User: The target is a bacterial DUF1841 family protein.

Target sequence: MEKYDPTIAPDPVEWLELDEQERVDMAVTYHEAAKIKLPNVTLHAVVHVVVENQIAEGLQSTVRAMERLVVKDRLSRHDALHAIGSVVSEHMVAAMKTTDSNYASTAQARYDTAVDRLTAKKWKRLYG

Starting binder: DEADELDDEELEALVTRMLARYLLAFGRMQPGGLRPMLEDFDDEEAAEIEERMLEMAEEFAKHL

Backbone model:
Amino acid sequence: MEKYDPTIAPDPVEWLELDEQERVDMAVTYHEAAKIKLPNVTLHAVVHVVVENQIAEGLQSTVRAMERLVVKDRLSRHDALHAIGSVVSEHMVAAMKTTDSNYASTAQARYDTAVDRLTAKKWKRLYG
Amino acid sequence: DEADELDDEELEALVTRMLARYLLAFGRMQPGGLRPMLEDFDDEEAAEIEERMLEMAEEFAKHL
């Protein structure tokens, strides 16, 4: 795999064979080449990698959300990655702030539920 | 000691790298704690880096 393009789903086998830092570097390279101005291109690229990893590994909530956001809601694949990424980022912040010692035991279920409920309308209303 | 000599740009780069690692682990729902990532720093330095990580994460989440 020579190039990351967020509008095209990477082949799962090729994506997962890359070292994780290579995935981040390729996503940074895409955003820099597209001249997209970002406050923190590294973190933005890492969010792309997180969502792409989940899809390639077959996390069903994320796979369903990608299909729904693109096919039903008519988002570009790039915007759908951002919509799912908004849930990732919100849940990461909550995990960093929590004092609940049992937070980790329910984190996956909370994430899956939030991603399964995600629509383009909800994304634009809550995060947009 | 060494952290006290970092300028703002160097500190932001360090915080970005640490948060990037946390975010990748979080995406697998296995983030671990923040403190194990910071074991090379004394308690005061680690607390500062951790606070900056949360500030950066909150700002990032607002603008994604």

Expert: All structures and outcomes here are model predictions, so experiments might show something different.

User: The first candidate has F60Y and A61R. Binder Phe60 touches target Leu43, His44, Val47 and Ser89, and binder Ala61 also meets Ser89. Would these replacements hurt binding?

Expert: Yes, they're predicted to hurt. Tyr60 adds a hydrogen bond to target His44, and Arg61 forms a salt bridge with target Glu90. These gains don't explain the decline. The starting binder remains the template, the design each candidate is built on and compared with.

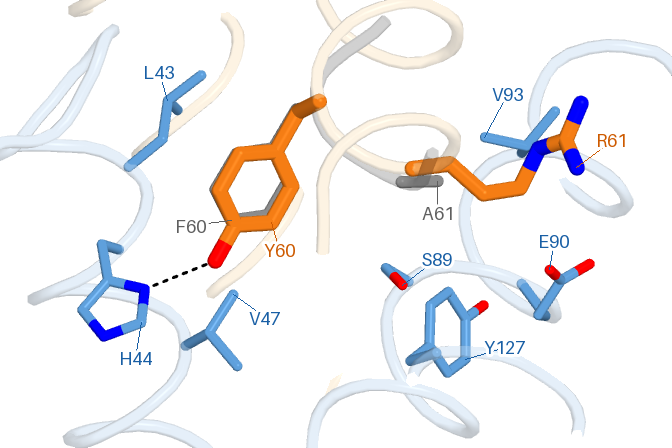
F60Y and A61R near target Leu43, His44, Ser89 and Glu90, with old side chains gray, new ones orange and target residues blue. Here and below, any dashes link polar atoms that lie close in one sampled model; only those that persist from model to model count as bonds in the text.

User: Is F60V with H63N harmful or helpful? Phe60 has those same contacts, while binder His63 has no steady partner.

Expert: Helpful, the predictions suggest, and this becomes the template. Val60 keeps only target Leu43, while Asn63 reaches target Pro39, as does binder Glu59. Less bulk may let the helix settle closer to that loop, though neither replacement is isolated.

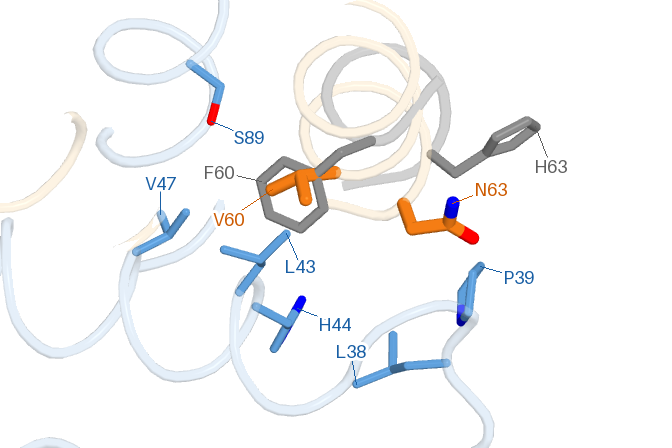
F60V and H63N beside target Pro39, Leu43 and His44.

User: Leu19 contacts target Leu43, Met92 and Met96, and Arg28 forms a salt bridge with target Glu20. Do L19S and R28I give the target a stronger partner?

Expert: No, a weaker one is predicted. Ser19 retains only target Leu43, and Ile28 lies against target His91, Ala95 and Ala107 instead of Glu20. Losing either the nonpolar cover over the methionines or the salt bridge could be responsible.

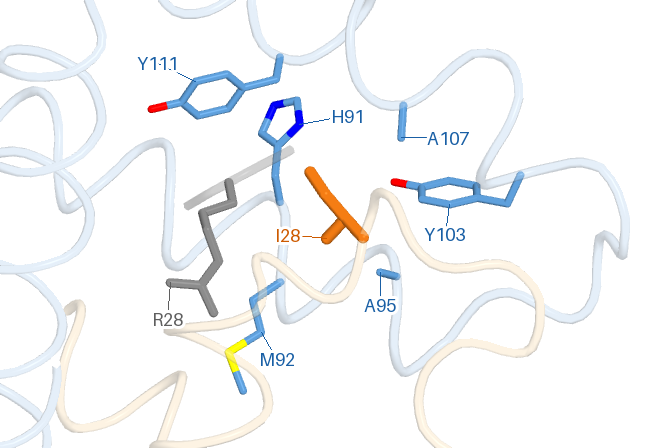
R28I near target His91, Ala95 and Ala107, with the old binder overlaid on the new pose.

User: Do L19W and A61T improve recognition? Leu19 spans that same patch, and Ala61 only grazes target Ser89.

Expert: No, predicted recognition worsens sharply. Trp19 contacts target Leu43 and Met92, and Thr61 hydrogen-bonds to target Ser89. Binder positions 19, 34 and 57 all lose target Met96, so the large indole may be wedging the surfaces apart.

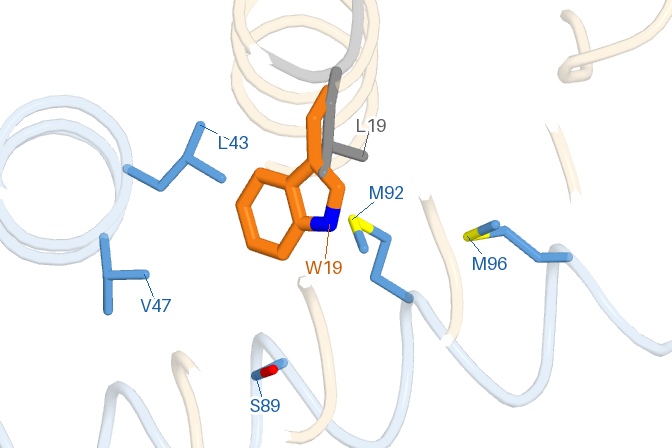
L19W among target Leu43, Met92 and Met96.

User: Thr16 hydrogen-bonds to target Asn40 and touches Thr42 and Leu43, while Phe26 rests against target His91, Met92 and Ala95. Imagine the template with T16N and F26A. How would affinity compare?

Expert: Lower affinity is expected. Asn16 keeps the hydrogen bond but loses target Thr42, and Ala26 reaches only target Met92. Both remove nonpolar surface, a plausible cause.

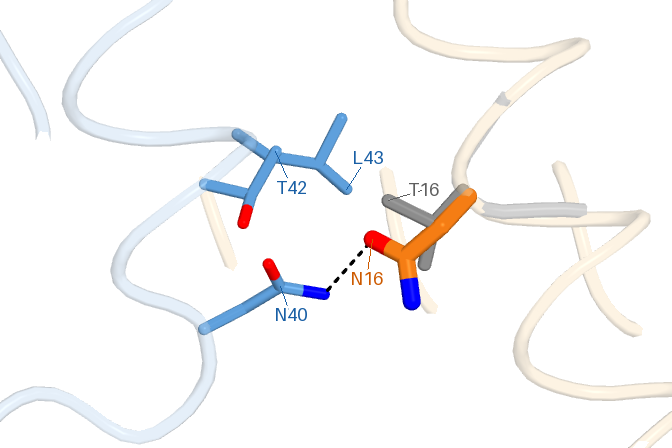
T16N beside target Asn40, Thr42 and Leu43.

User: Is F26L with L64E a gain-of-affinity change? It replaces that same ring, plus Leu64, which contacts target Val47, His82 and Gly85.

Expert: No, it reduces computed affinity. Leu26 misses target Ala95, and Glu64 hydrogen-bonds to target His82 but leaves Val47 and Gly85. A carboxylate probably substitutes poorly for leucine here, although the lost ring may also matter.

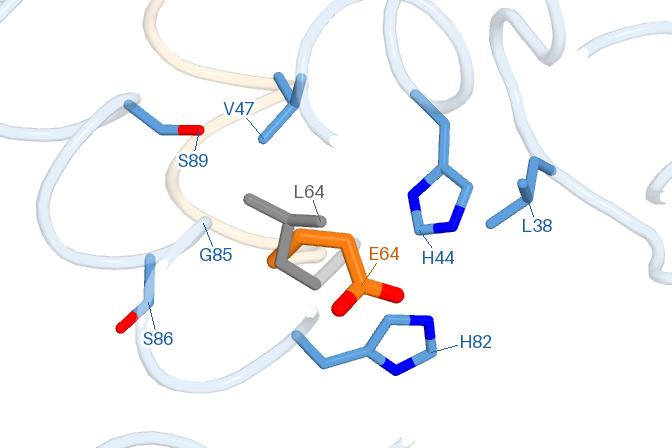
L64E near target Val47, His82 and Gly85.

User: Would R28Y and L64Y hurt binding? They replace the binder's partners for target Glu20 and the Val47 patch.

Expert: Yes, they're predicted to hurt. Tyr28 hydrogen-bonds to target Glu20 and Asn53, while Tyr64 keeps leucine's contacts and adds hydrogen bonds to target His48 and the His44 backbone. The richer contacts leave the loss unexplained.

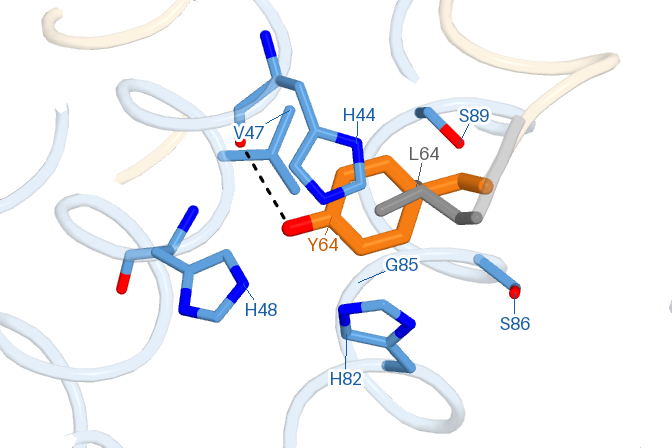
L64Y among target His44, Val47, His48 and His82.

User: Tyr22 lies against target Met92 and Met96, and binder Ala57 also meets Met96. Is Y22H with A57Y harmful or helpful?

Expert: Very harmful, according to the prediction. His22 still touches both methionines, while Tyr57 leaves target Met96 for Ser89, Met92 and Val93, hydrogen-bonding to the serine. The more polar histidine may suit the methionines less, or tyrosine may crowd a space that fits alanine.

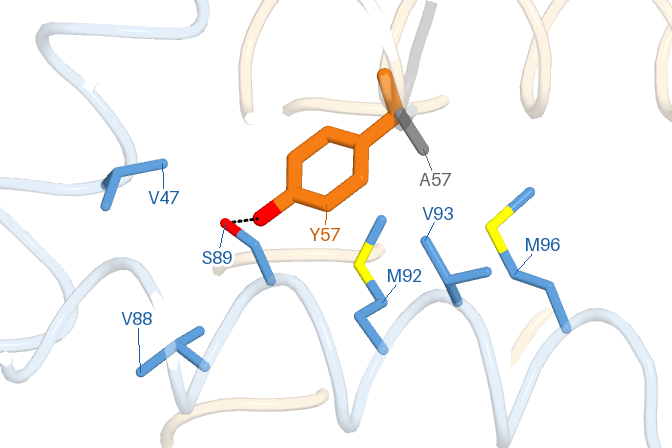
A57Y near target Ser89, Met92, Val93 and Met96.

User: Met29 touches target Gln108 and Tyr111, and Glu59 touches target Pro39. Could you check whether M29L and E59Y make a stronger partner?

Expert: They make a weaker one in the model. Tyr59 keeps target Pro39, but Leu29 only brushes target Ala95 and Ala104, and binder Gly27 loses its backbone hydrogen bond to target Gln54. The binder's loop seems to shift, though either replacement could be the cause.

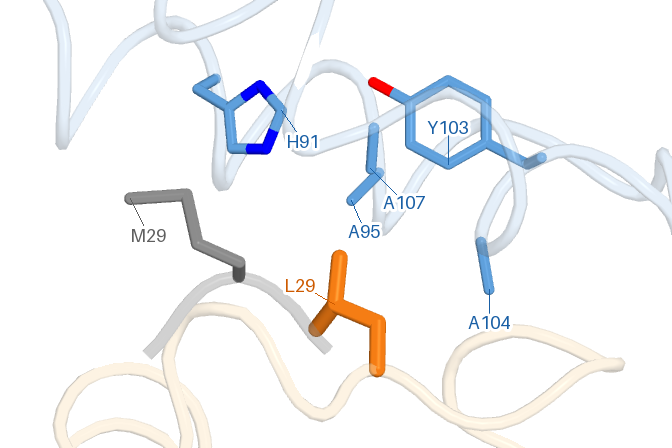
M29L near target Ala95 and Ala104, with the old binder overlaid on the new pose.

User: Do T16Q and M29G improve recognition? Thr16 engages target Asn40, Thr42 and Leu43, and Met29 meets target Gln108 and Tyr111.

Expert: No, predicted recognition is essentially unaffected, so the template stays. Gln16 preserves threonine's contacts, while Gly29 hardly reaches target Gln108. The methionine appears dispensable, unless glutamine offsets its loss.

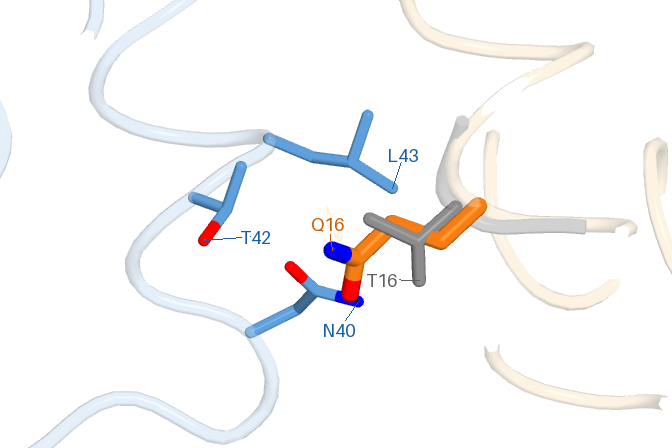
T16Q beside target Asn40, Thr42 and Leu43.

User: Imagine R28Y with M29T, replacing the salt bridge to target Glu20 and those same methionine contacts. How would affinity compare?

Expert: Modelled affinity is roughly unchanged. This time Tyr28 lies against target His91, Met92 and Tyr111, and Thr29 meets target Ala107 and Gln108. The rearranged packing may compensate for the salt bridge. Neither replacement is kept.

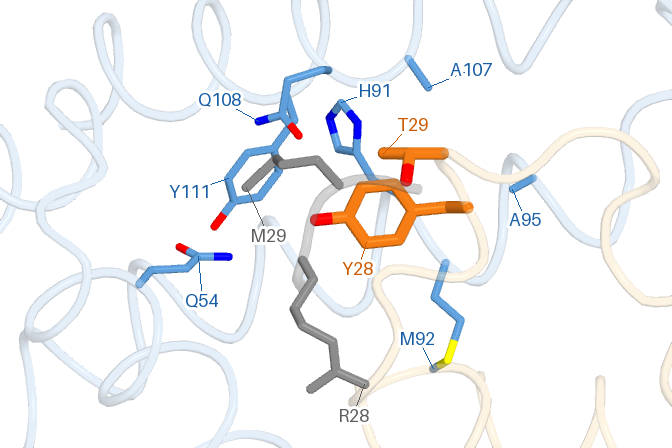
R28Y and M29T near target His91, Met92, Gln108 and Tyr111, with the old binder overlaid on the new pose.

User: Ala57 contacts target Met96, and Leu64 contacts target Val47, His82 and Gly85. Is A57G with L64A a gain-of-affinity change?

Expert: No, predicted affinity falls. Gly57 only skims target Met92, Val93 and Met96, and Ala64 trades leucine's contacts for target Ser86. Either truncation could leave the interface less well filled.

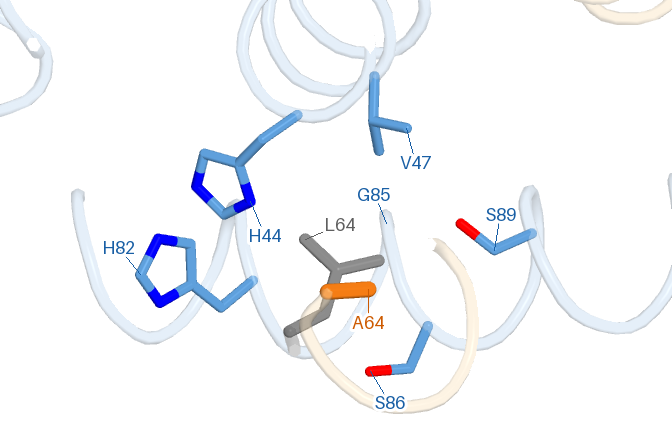
L64A near target Val47, His82, Gly85 and Ser86.

User: Would E9A and L54I hurt binding? Binder Glu9 has no lasting contact, and Leu54 touches target Met96 and Lys97.

Expert: No, the prediction is for no real effect, and the template stays. Ala9 also lacks a partner, and Ile54 keeps both contacts, as seems reasonable for such a similar side chain.

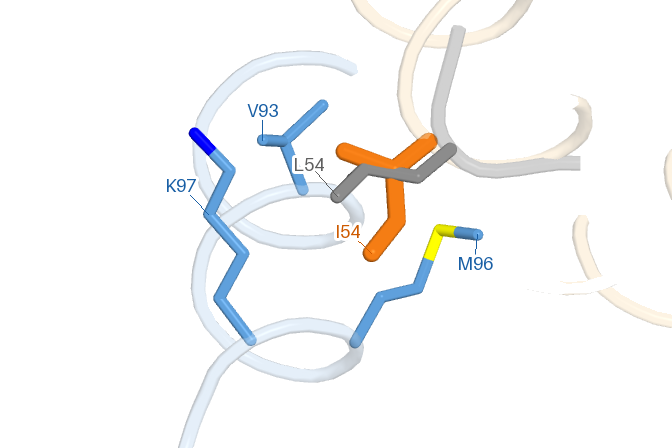
L54I beside target Val93, Met96 and Lys97.

User: Tyr22 covers target Met92 and Met96, and Asn63 meets target Pro39. Is Y22R with N63L harmful or helpful?

Expert: It's predicted to be severely harmful. Leu63 still touches target Pro39, but Arg22 loses target Met96. Exchanging an aromatic ring for a charge beside nonpolar methionines is a likely cost. This fits the steep drop with Y22H, though both come with a second replacement.

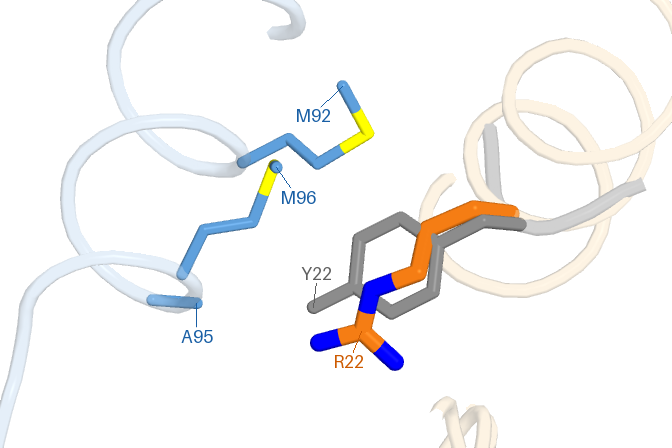
Y22R beside target Met92, Ala95 and Met96.

User: Leu23 sits among target Val46, Val47, Val50 and Met92, and Leu54 against target Met96 and Lys97. Do L23F and L54A give a stronger partner?

Expert: No, an equivalent one is expected, so neither is kept. Phe23 exchanges target Val50 for Val88 and Ser89, while Ala54 scarcely reaches target Met96. The groove seems to have room for a ring, though gains and losses may be cancelling.

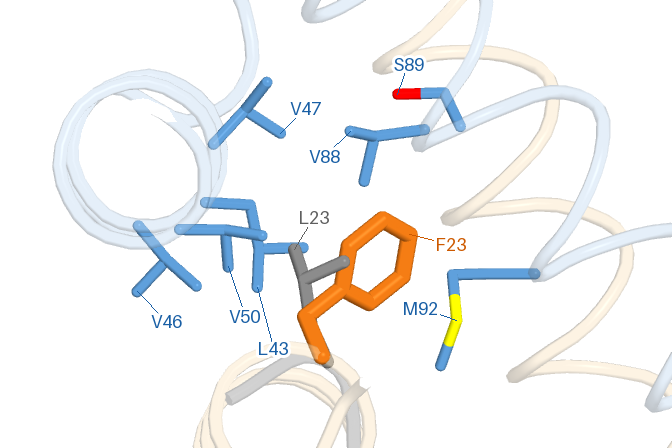
L23F among target Val46, Val47, Val50, Val88 and Met92.

User: Do T16Q and P31Y improve recognition? Thr16 engages target Asn40, Thr42 and Leu43, while binder Pro31, in a loop, has no steady contact.

Expert: Yes, predicted recognition improves, and both enter the template. Gln16 preserves the old contacts, and Tyr31 reaches target Ala104, Ala107 and Gln108. Those small alanines plausibly leave a flat surface for a ring. The neutral result for T16Q with M29G points toward tyrosine, but P31Y is not tested alone.

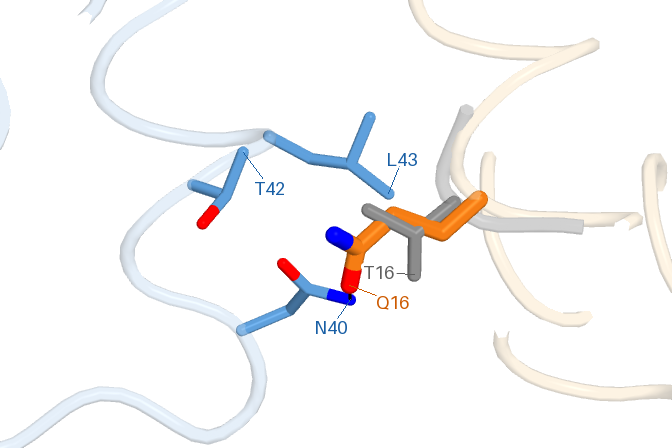
T16Q next to target Asn40, Thr42 and Leu43.

User: Imagine this template with D42S and A57G. Binder Asp42 has no steady partner, and Ala57 touches target Met96. How would affinity compare?

Expert: Computed affinity is comparable, and the template stays. Ser42 makes no steady contact either, and Gly57 lightly brushes target Met92, Val93 and Met96. Glycine appears tolerated here, which suggests that L64A drives the earlier loss seen alongside A57G.

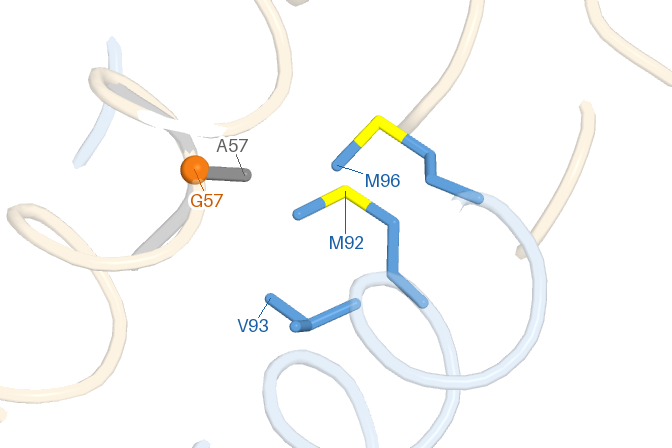
A57G beside target Met92, Val93 and Met96.

User: Which design is best overall?

Expert: The template carrying T16Q, P31Y, F60V and H63N is predicted to bind better than the start, with a confidently modelled interface.

Final sequence: DEADELDDEELEALVQRMLARYLLAFGRMQYGGLRPMLEDFDDEEAAEIEERMLEMAEEVAKNL

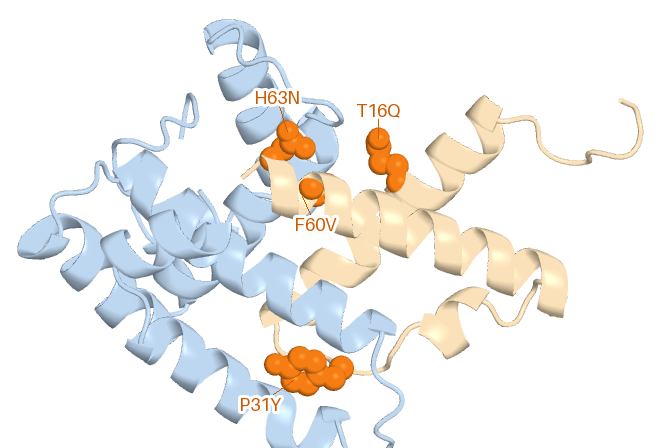
The final complex, with the target pale blue, the binder pale orange and side chains that differ from the start as orange spheres.

User: What does this target want from a binder?

Expert: The predictions favor well-fitted nonpolar cover over target Leu43, Val46, Val47, Met92 and Met96. Because replacements come in pairs, each position's preference is an inference.

On the binder's first helix, that means a medium aliphatic residue at 19, aromatic rings at 22 and 26, and leucine or phenylalanine at 23. Threonine or glutamine at 16 supplies a hydrogen bond to target Asn40 while still touching Thr42. In the following loop, tyrosine at 31 extends the interface to target Ala104 and Ala107. Toward the binder's end, the favored pattern is a small residue at 57, valine at 60 with asparagine at 63, and leucine at 64. Binder positions 28, 29 and 54 can change without a net loss in some pairings.

The predictions argue against serine or tryptophan at binder position 19, histidine or arginine at 22, smaller side chains at 26, a bulky ring at 57, and glutamate, tyrosine or alanine at 64. They also caution against disturbing the nonpolar fit for extra hydrogen bonds or salt bridges, since several candidates gain those and still fare worse.